The target was a bacterial thioesterase, with this sequence: MFETYRGIVYPQQEDHMGHMNVAWYTSKFDEATWHMLAHIGITPAYIRESNKGMAALEITYKYLAEVSAGDLLVVRSEIKEVRDKTILFKHTMFEAINDTPVATMQAVGMHMDREIRKSCPFPPHVKERCETLLLEPTA

The starting design was an 82-residue minibinder: QSDFGEPMTEEEFRSMYPIFRRVANRVLDYFENNPMTEENFDRIARRALRFYNLAIEHGDEEAAKEVLRFYKRAYRYYKKYQ

All structures and binding outcomes here are computational predictions, and none was measured in an experiment.

## Round 1

The binder mutations E6->L and A24->L together gave a predicted gain and became the reference. Position 6, in the N-terminal loop, kept its backbone hydrogen bond to target R83. In helix 1, A24 had hardly reached target L135, whereas leucine packed against it. Binder Q1 and D3 also gained hydrogen bonds to target S119 and D84. Better hydrophobic cover of L135 may have helped, but neither mutation was tested alone.

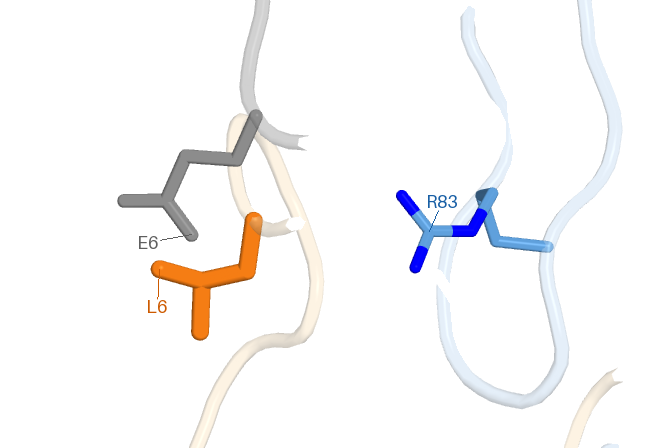
E6->L beside target R83, with the old side chain gray, the new one orange and target residues blue. The close-ups each come from a single predicted structure, whose polar contacts are dashed; the text counts only contacts that most of the models share.

## Round 2

R47->M, in binder helix 2, was predicted to destabilize the complex severely and was discarded. Arginine had formed salt bridges with target E81 and E131 while packing against L135. Methionine preserved only the packing, which suggests that the positive charge between these glutamates was the more valuable feature.

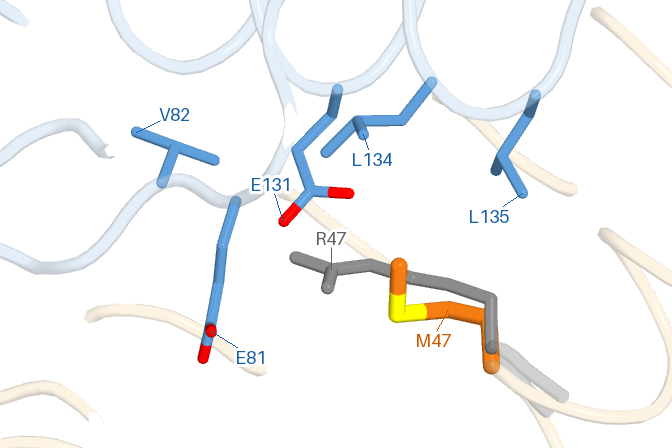
R47->M with target E81, V82, E131, L134 and L135.

## Round 3

L49->K, also in helix 2, was predicted to stabilize the complex and joined the reference. Neither side chain touched the target consistently, so no direct contact explained the result. Elsewhere, binder F20 gained packing against target E131, and binder N40 and R43 engaged target T138. Lysine may have acted indirectly, through the binder's fold or overall charge.

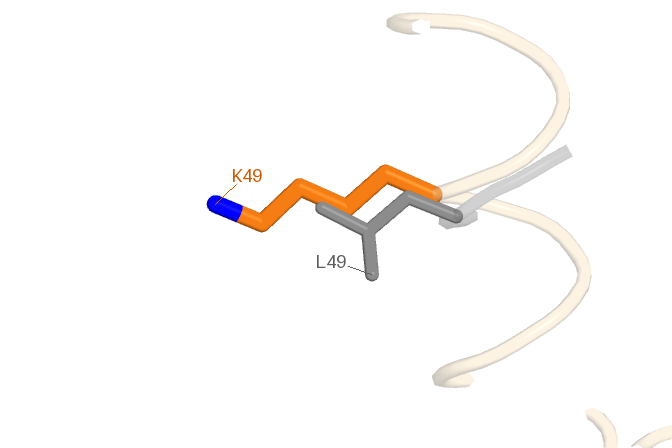
L49->K, with no target residue near enough to draw.

## Round 4

Combining Q1->K and S15->A produced a predicted loss, and the reference stood. The binder's first residue gave up its backbone hydrogen bond to target S119. In helix 1, alanine lacked the hydroxyl that had bonded to target K127. Binder D3 also let go of the backbone of target D84 and K85. These missing polar links probably outweighed new packing by binder M16, though either mutation could have been responsible.

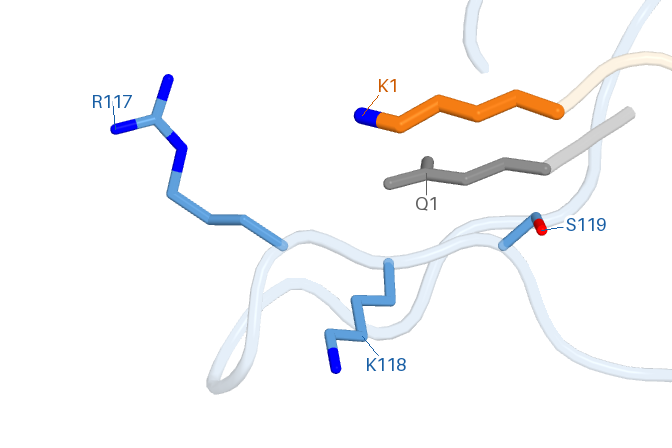
Q1->K with target R117, K118 and S119.

## Round 5

N40->D with E62->K left predicted binding about the same, and neither was kept. In helix 2, aspartate retained asparagine's hydrogen bond to target T138, adding packing and a bond to that residue's backbone. Binder position 62, in helix 3, had no lasting target contact with either charge. The closer hold on T138 brought no evident benefit.

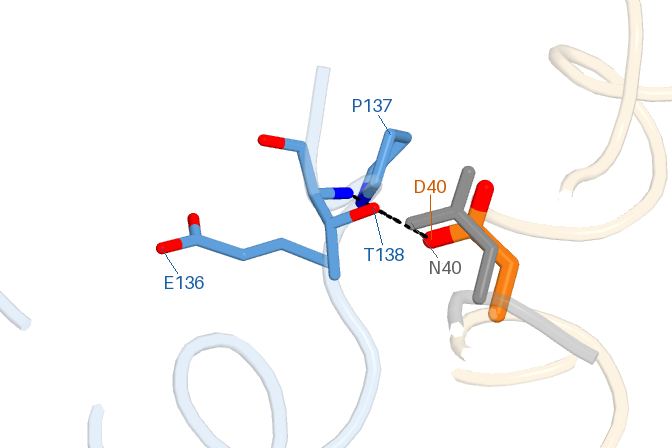
N40->D with target E136, P137 and T138.

## Round 6

Pairing S2->D with N40->D was predicted to be roughly neutral, so the reference stayed. Binder S2 had only grazed target L57, T86 and M110, leaving little to lose when aspartate fell out of contact. Binder Q1 lost its bond to target S119, while binder D40 again gripped target T138 more extensively.

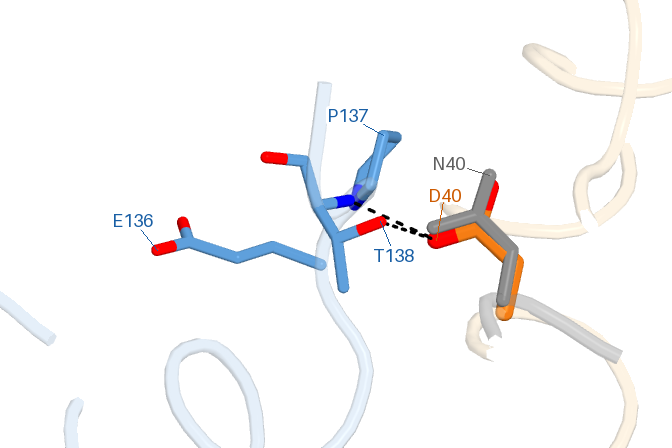
N40->D beside target E136, P137 and T138.

## Round 7

Q1->S with N40->D made no appreciable predicted difference and was not adopted. Serine preserved the hydrogen bond to target S119, which used the binder's backbone and so did not strictly require glutamine. Binder D40 repeated its added contacts with target T138.

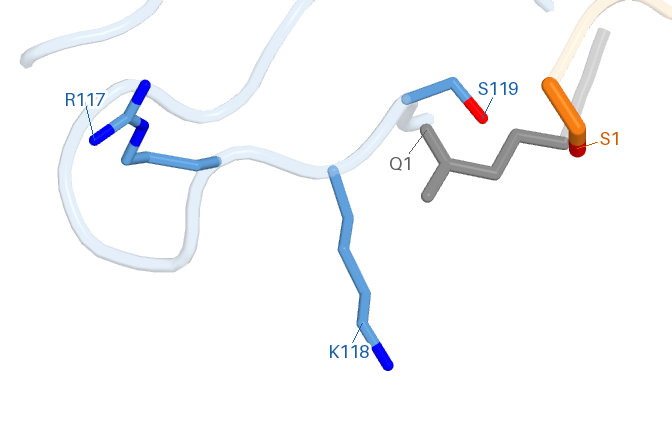
Q1->S with target R117, K118 and S119.

## Round 8

On its own, Q1->S gave a predicted loss and was dropped. This time serine did not hold target S119, and binder F20 lost its packing against target E131. The contrast with round 7 suggests an easily displaced terminus, although round 6 had lost the S119 bond without a net penalty, so that bond was an incomplete explanation.

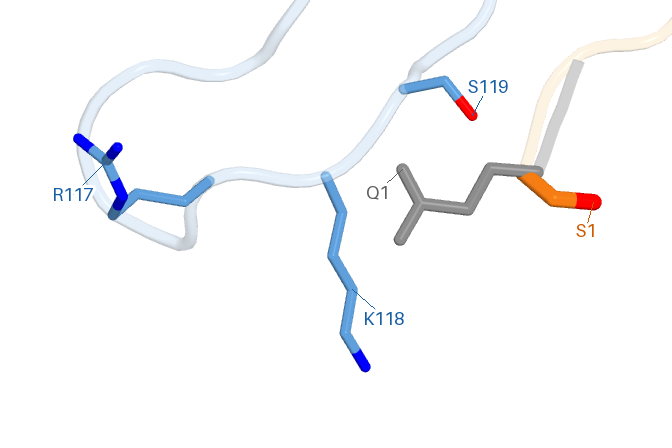
Q1->S beside target R117, K118 and S119.

## Round 9

Q1->S and D3->I together were predicted to destabilize the complex, leaving the reference in place. Binder D3 had hydrogen-bonded to target R83, D84, K85 and T86. Isoleucine, whose side chain cannot form such bonds, instead packed against target L57 and V108 and bonded to E58 through its backbone. Binder S1 merely brushed target E58. The binder's loop appeared to have traded a polar anchor for a less favorable hydrophobic site.

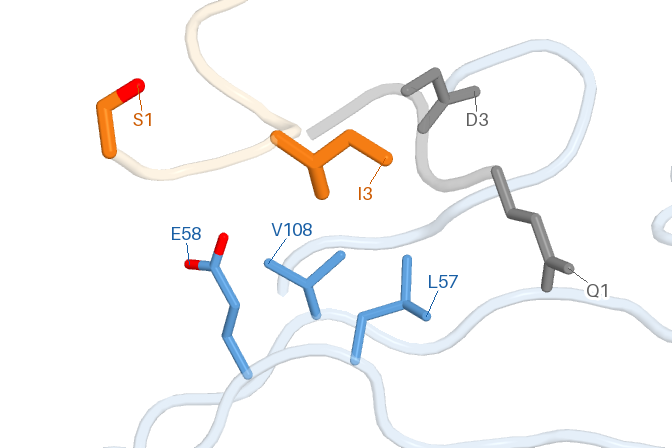
D3->I and Q1->S with target L57, E58 and V108, the old binder overlaid on the new pose.

## Round 10

D3->I alone also brought a predicted loss and was set aside. Isoleucine again settled against target L57, E58 and V108, while binder Q1 and E12 lost hydrogen bonds to target S119 and D84. Replacing the aspartate was therefore enough to rearrange the loop, and fresh packing by binder F4 against target R83 and I87 evidently did not compensate.

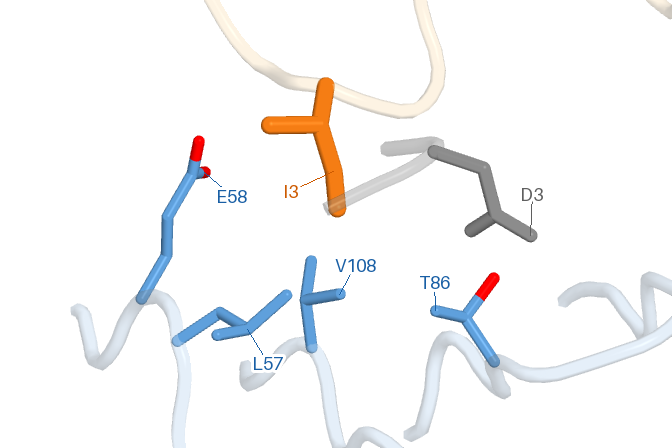
D3->I with target L57, E58, T86 and V108, the old binder overlaid on the new pose.

## Round 11

Predicted binding was essentially unchanged by T37->S, which was not carried forward. This position, in the loop between binder helices 1 and 2, made no persistent target contact before or after the conservative swap. Binder R26 lost its hydrogen bond to target T132 without apparent cost.

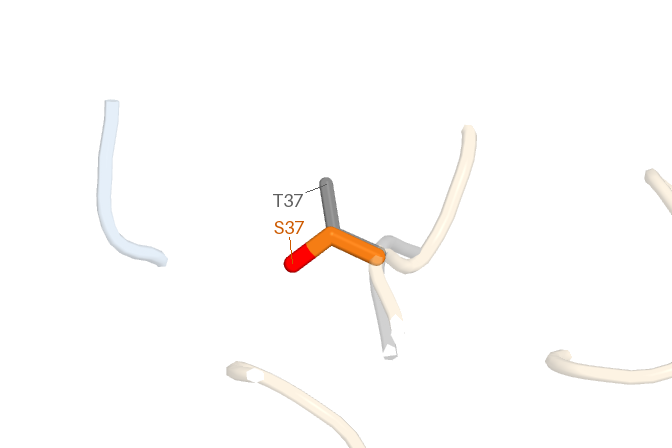
T37->S, with no target residue near enough to draw.

## Round 12

V23->N with N40->L caused a large predicted loss and was rejected. In helix 1, valine had packed against target E131, T132 and L135, whereas asparagine offered only a hydrogen bond to T132. Binder L40 exchanged the bond to target T138 for packing against L135. Placing a polar amide in a hydrophobic contact was a plausible cause, but the two mutations could not be separated.

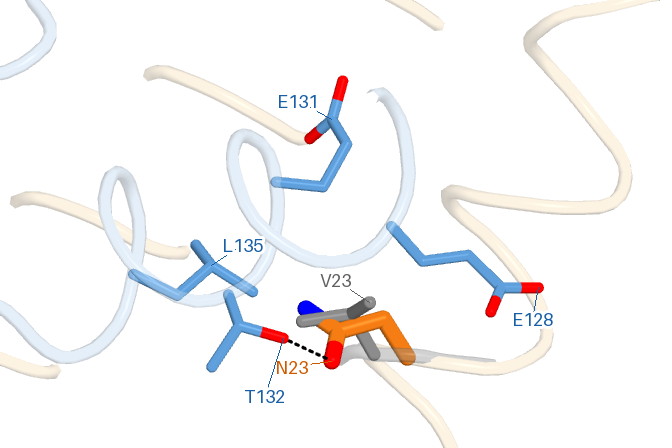
V23->N with target E128, E131, T132 and L135.

## Round 13

Tested singly, N40->D produced neither a clear predicted gain nor a loss, and the reference kept asparagine. Aspartate made its familiar extra contacts with target T138, and binder E39 packed there too. T138 lies in the target's C-terminal loop, where flexibility and exposure to water may limit the value of added contacts.

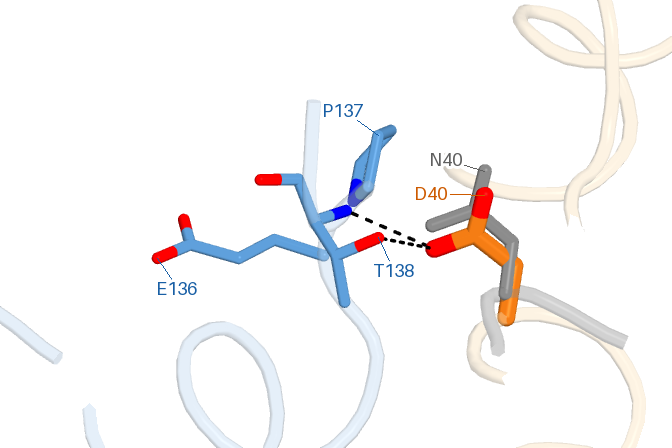
N40->D near target E136, P137 and T138.

## Round 14

R50->K, in helix 2, had little predicted effect and was not retained. Lysine maintained the salt bridge with target E81 and avoided arginine's close approach to the similarly charged target R83. Either basic residue seemed adequate, and easing that possible repulsion made no evident difference.

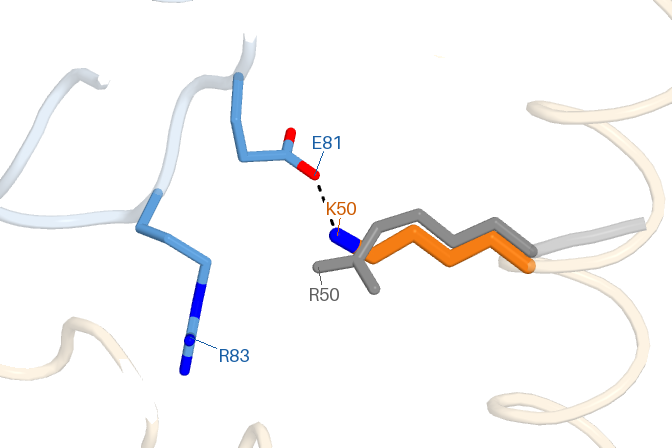
R50->K with target E81 and R83.

## Round 15

F4->Y and E12->Y were predicted to destabilize the complex strongly, and both were discarded. Binder Y4 kept phenylalanine's packing against target V108 and also reached L88. In helix 1, Y12 merely packed against target R83, where glutamate had made a salt bridge and also bonded to the backbone of D84. Binder D3 lost hydrogen bonds to both residues. Removing the acid seemed the likelier cause, though no variant isolated it.

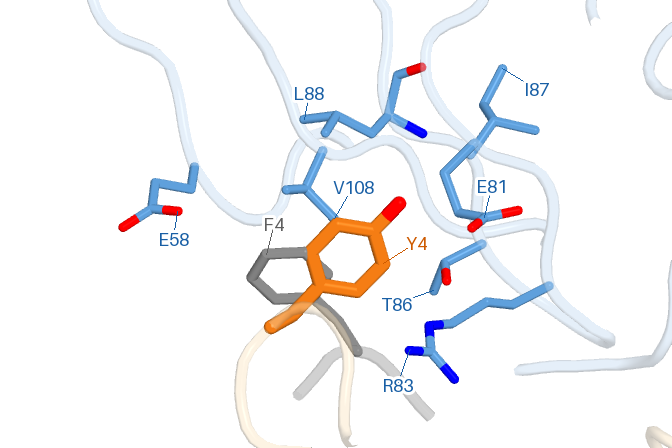
F4->Y with target E58, E81, R83, T86, I87, L88 and V108.

## Round 16

A large predicted loss followed V23->M, so valine stayed. Methionine packed against target E128 and E131 but no longer against T132 and L135. Binder F20 also lost its packing against target E131 and L135, and binder R26 its salt bridge with target E128. Being hydrophobic was not sufficient here, and the longer side chain probably kept the two helices from fitting together.

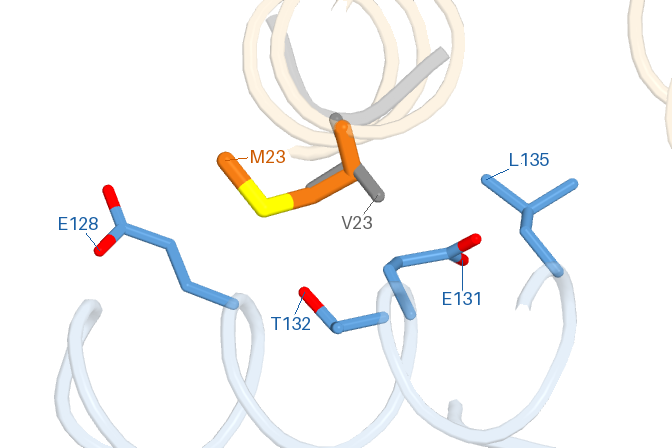
V23->M with target E128, E131, T132 and L135.

## Round 17

L6->V with V23->T yielded a predicted loss, and neither entered the reference. Binder V6 retained the backbone bond to target R83, and threonine, shaped much like valine, retained packing against target E131, T132 and L135. Binder Q1 and D3, however, lost hydrogen bonds to target S119, D84 and K85. The cost could have come from a disturbed loop, a partly buried hydroxyl at position 23, or both.

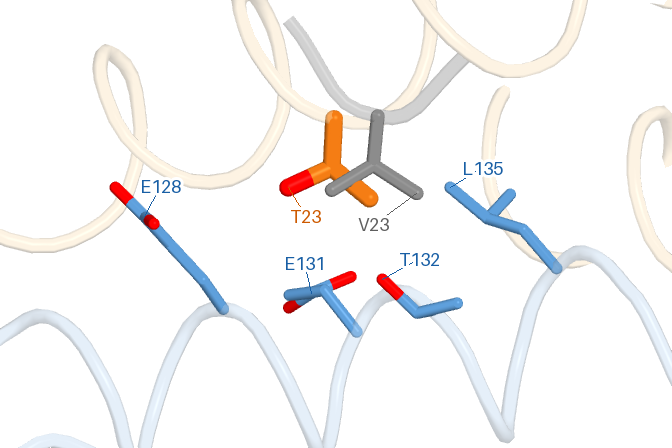
V23->T with target E128, E131, T132 and L135.

## Round 18

F4->E with F31->Y was predicted to destabilize the complex greatly and was not kept. Binder E4 abandoned target V108 and only skimmed E81, another acid. In helix 1, tyrosine failed to maintain phenylalanine's packing against target P137. Both mutations added polarity where a nonpolar ring had met a nonpolar partner, so either may have contributed.

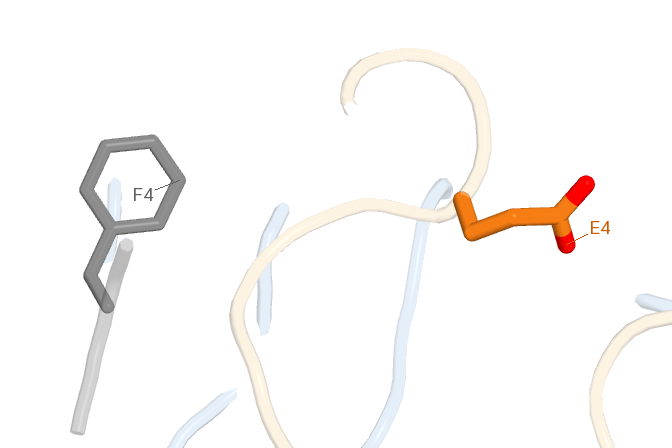
F4->E, with the old binder overlaid on the new pose and no target residue near enough to draw.

## The best design and the target's preferences

The reference from round 3, carrying E6->L, A24->L and L49->K, was the best overall. It showed a large predicted gain over the start, and its interface was modelled with confidence.

Its sequence was: QSDFGLPMTEEEFRSMYPIFRRVLNRVLDYFENNPMTEENFDRIARRAKRFYNLAIEHGDEEAAKEVLRFYKRAYRYYKKYQ

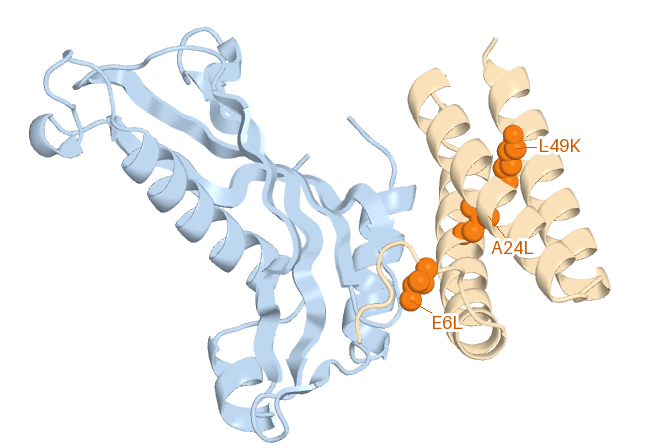
The whole final complex, with the target pale blue, the binder pale orange and side chains that differ from the start as orange spheres.

The predictions favored a closely fitted hydrophobic patch around target L135, supplied by binder F20, V23, L24 and V27. Position 23 did best with compact, nonpolar valine: methionine was heavily penalized, and both designs with a polar residue there lost ground, albeit alongside other mutations.

Around that patch, the predictions favored complementary charges. Binder R47, bridging target E81 and E131, had the clearest support. Position 50 accepted arginine or lysine opposite target E81, while binder R22 and R26 paired with target E128. Along target R83 to T86, binder D3 provided a hydrogen-bonding anchor that isoleucine could not replace. Evidence for the acid at binder position 12, the hydroxyl at 15 and the phenylalanines at 4 and 31 came only from paired mutations, but leaned toward keeping them.

Away from the interface, lysine was favored over leucine at binder position 49, while extra contacts with target T138 offered no predicted gain. The changes to avoid, on these predictions, were neutralizing R47, lengthening V23 or making it polar, making D3 hydrophobic, and replacing Q1, which never brought a gain.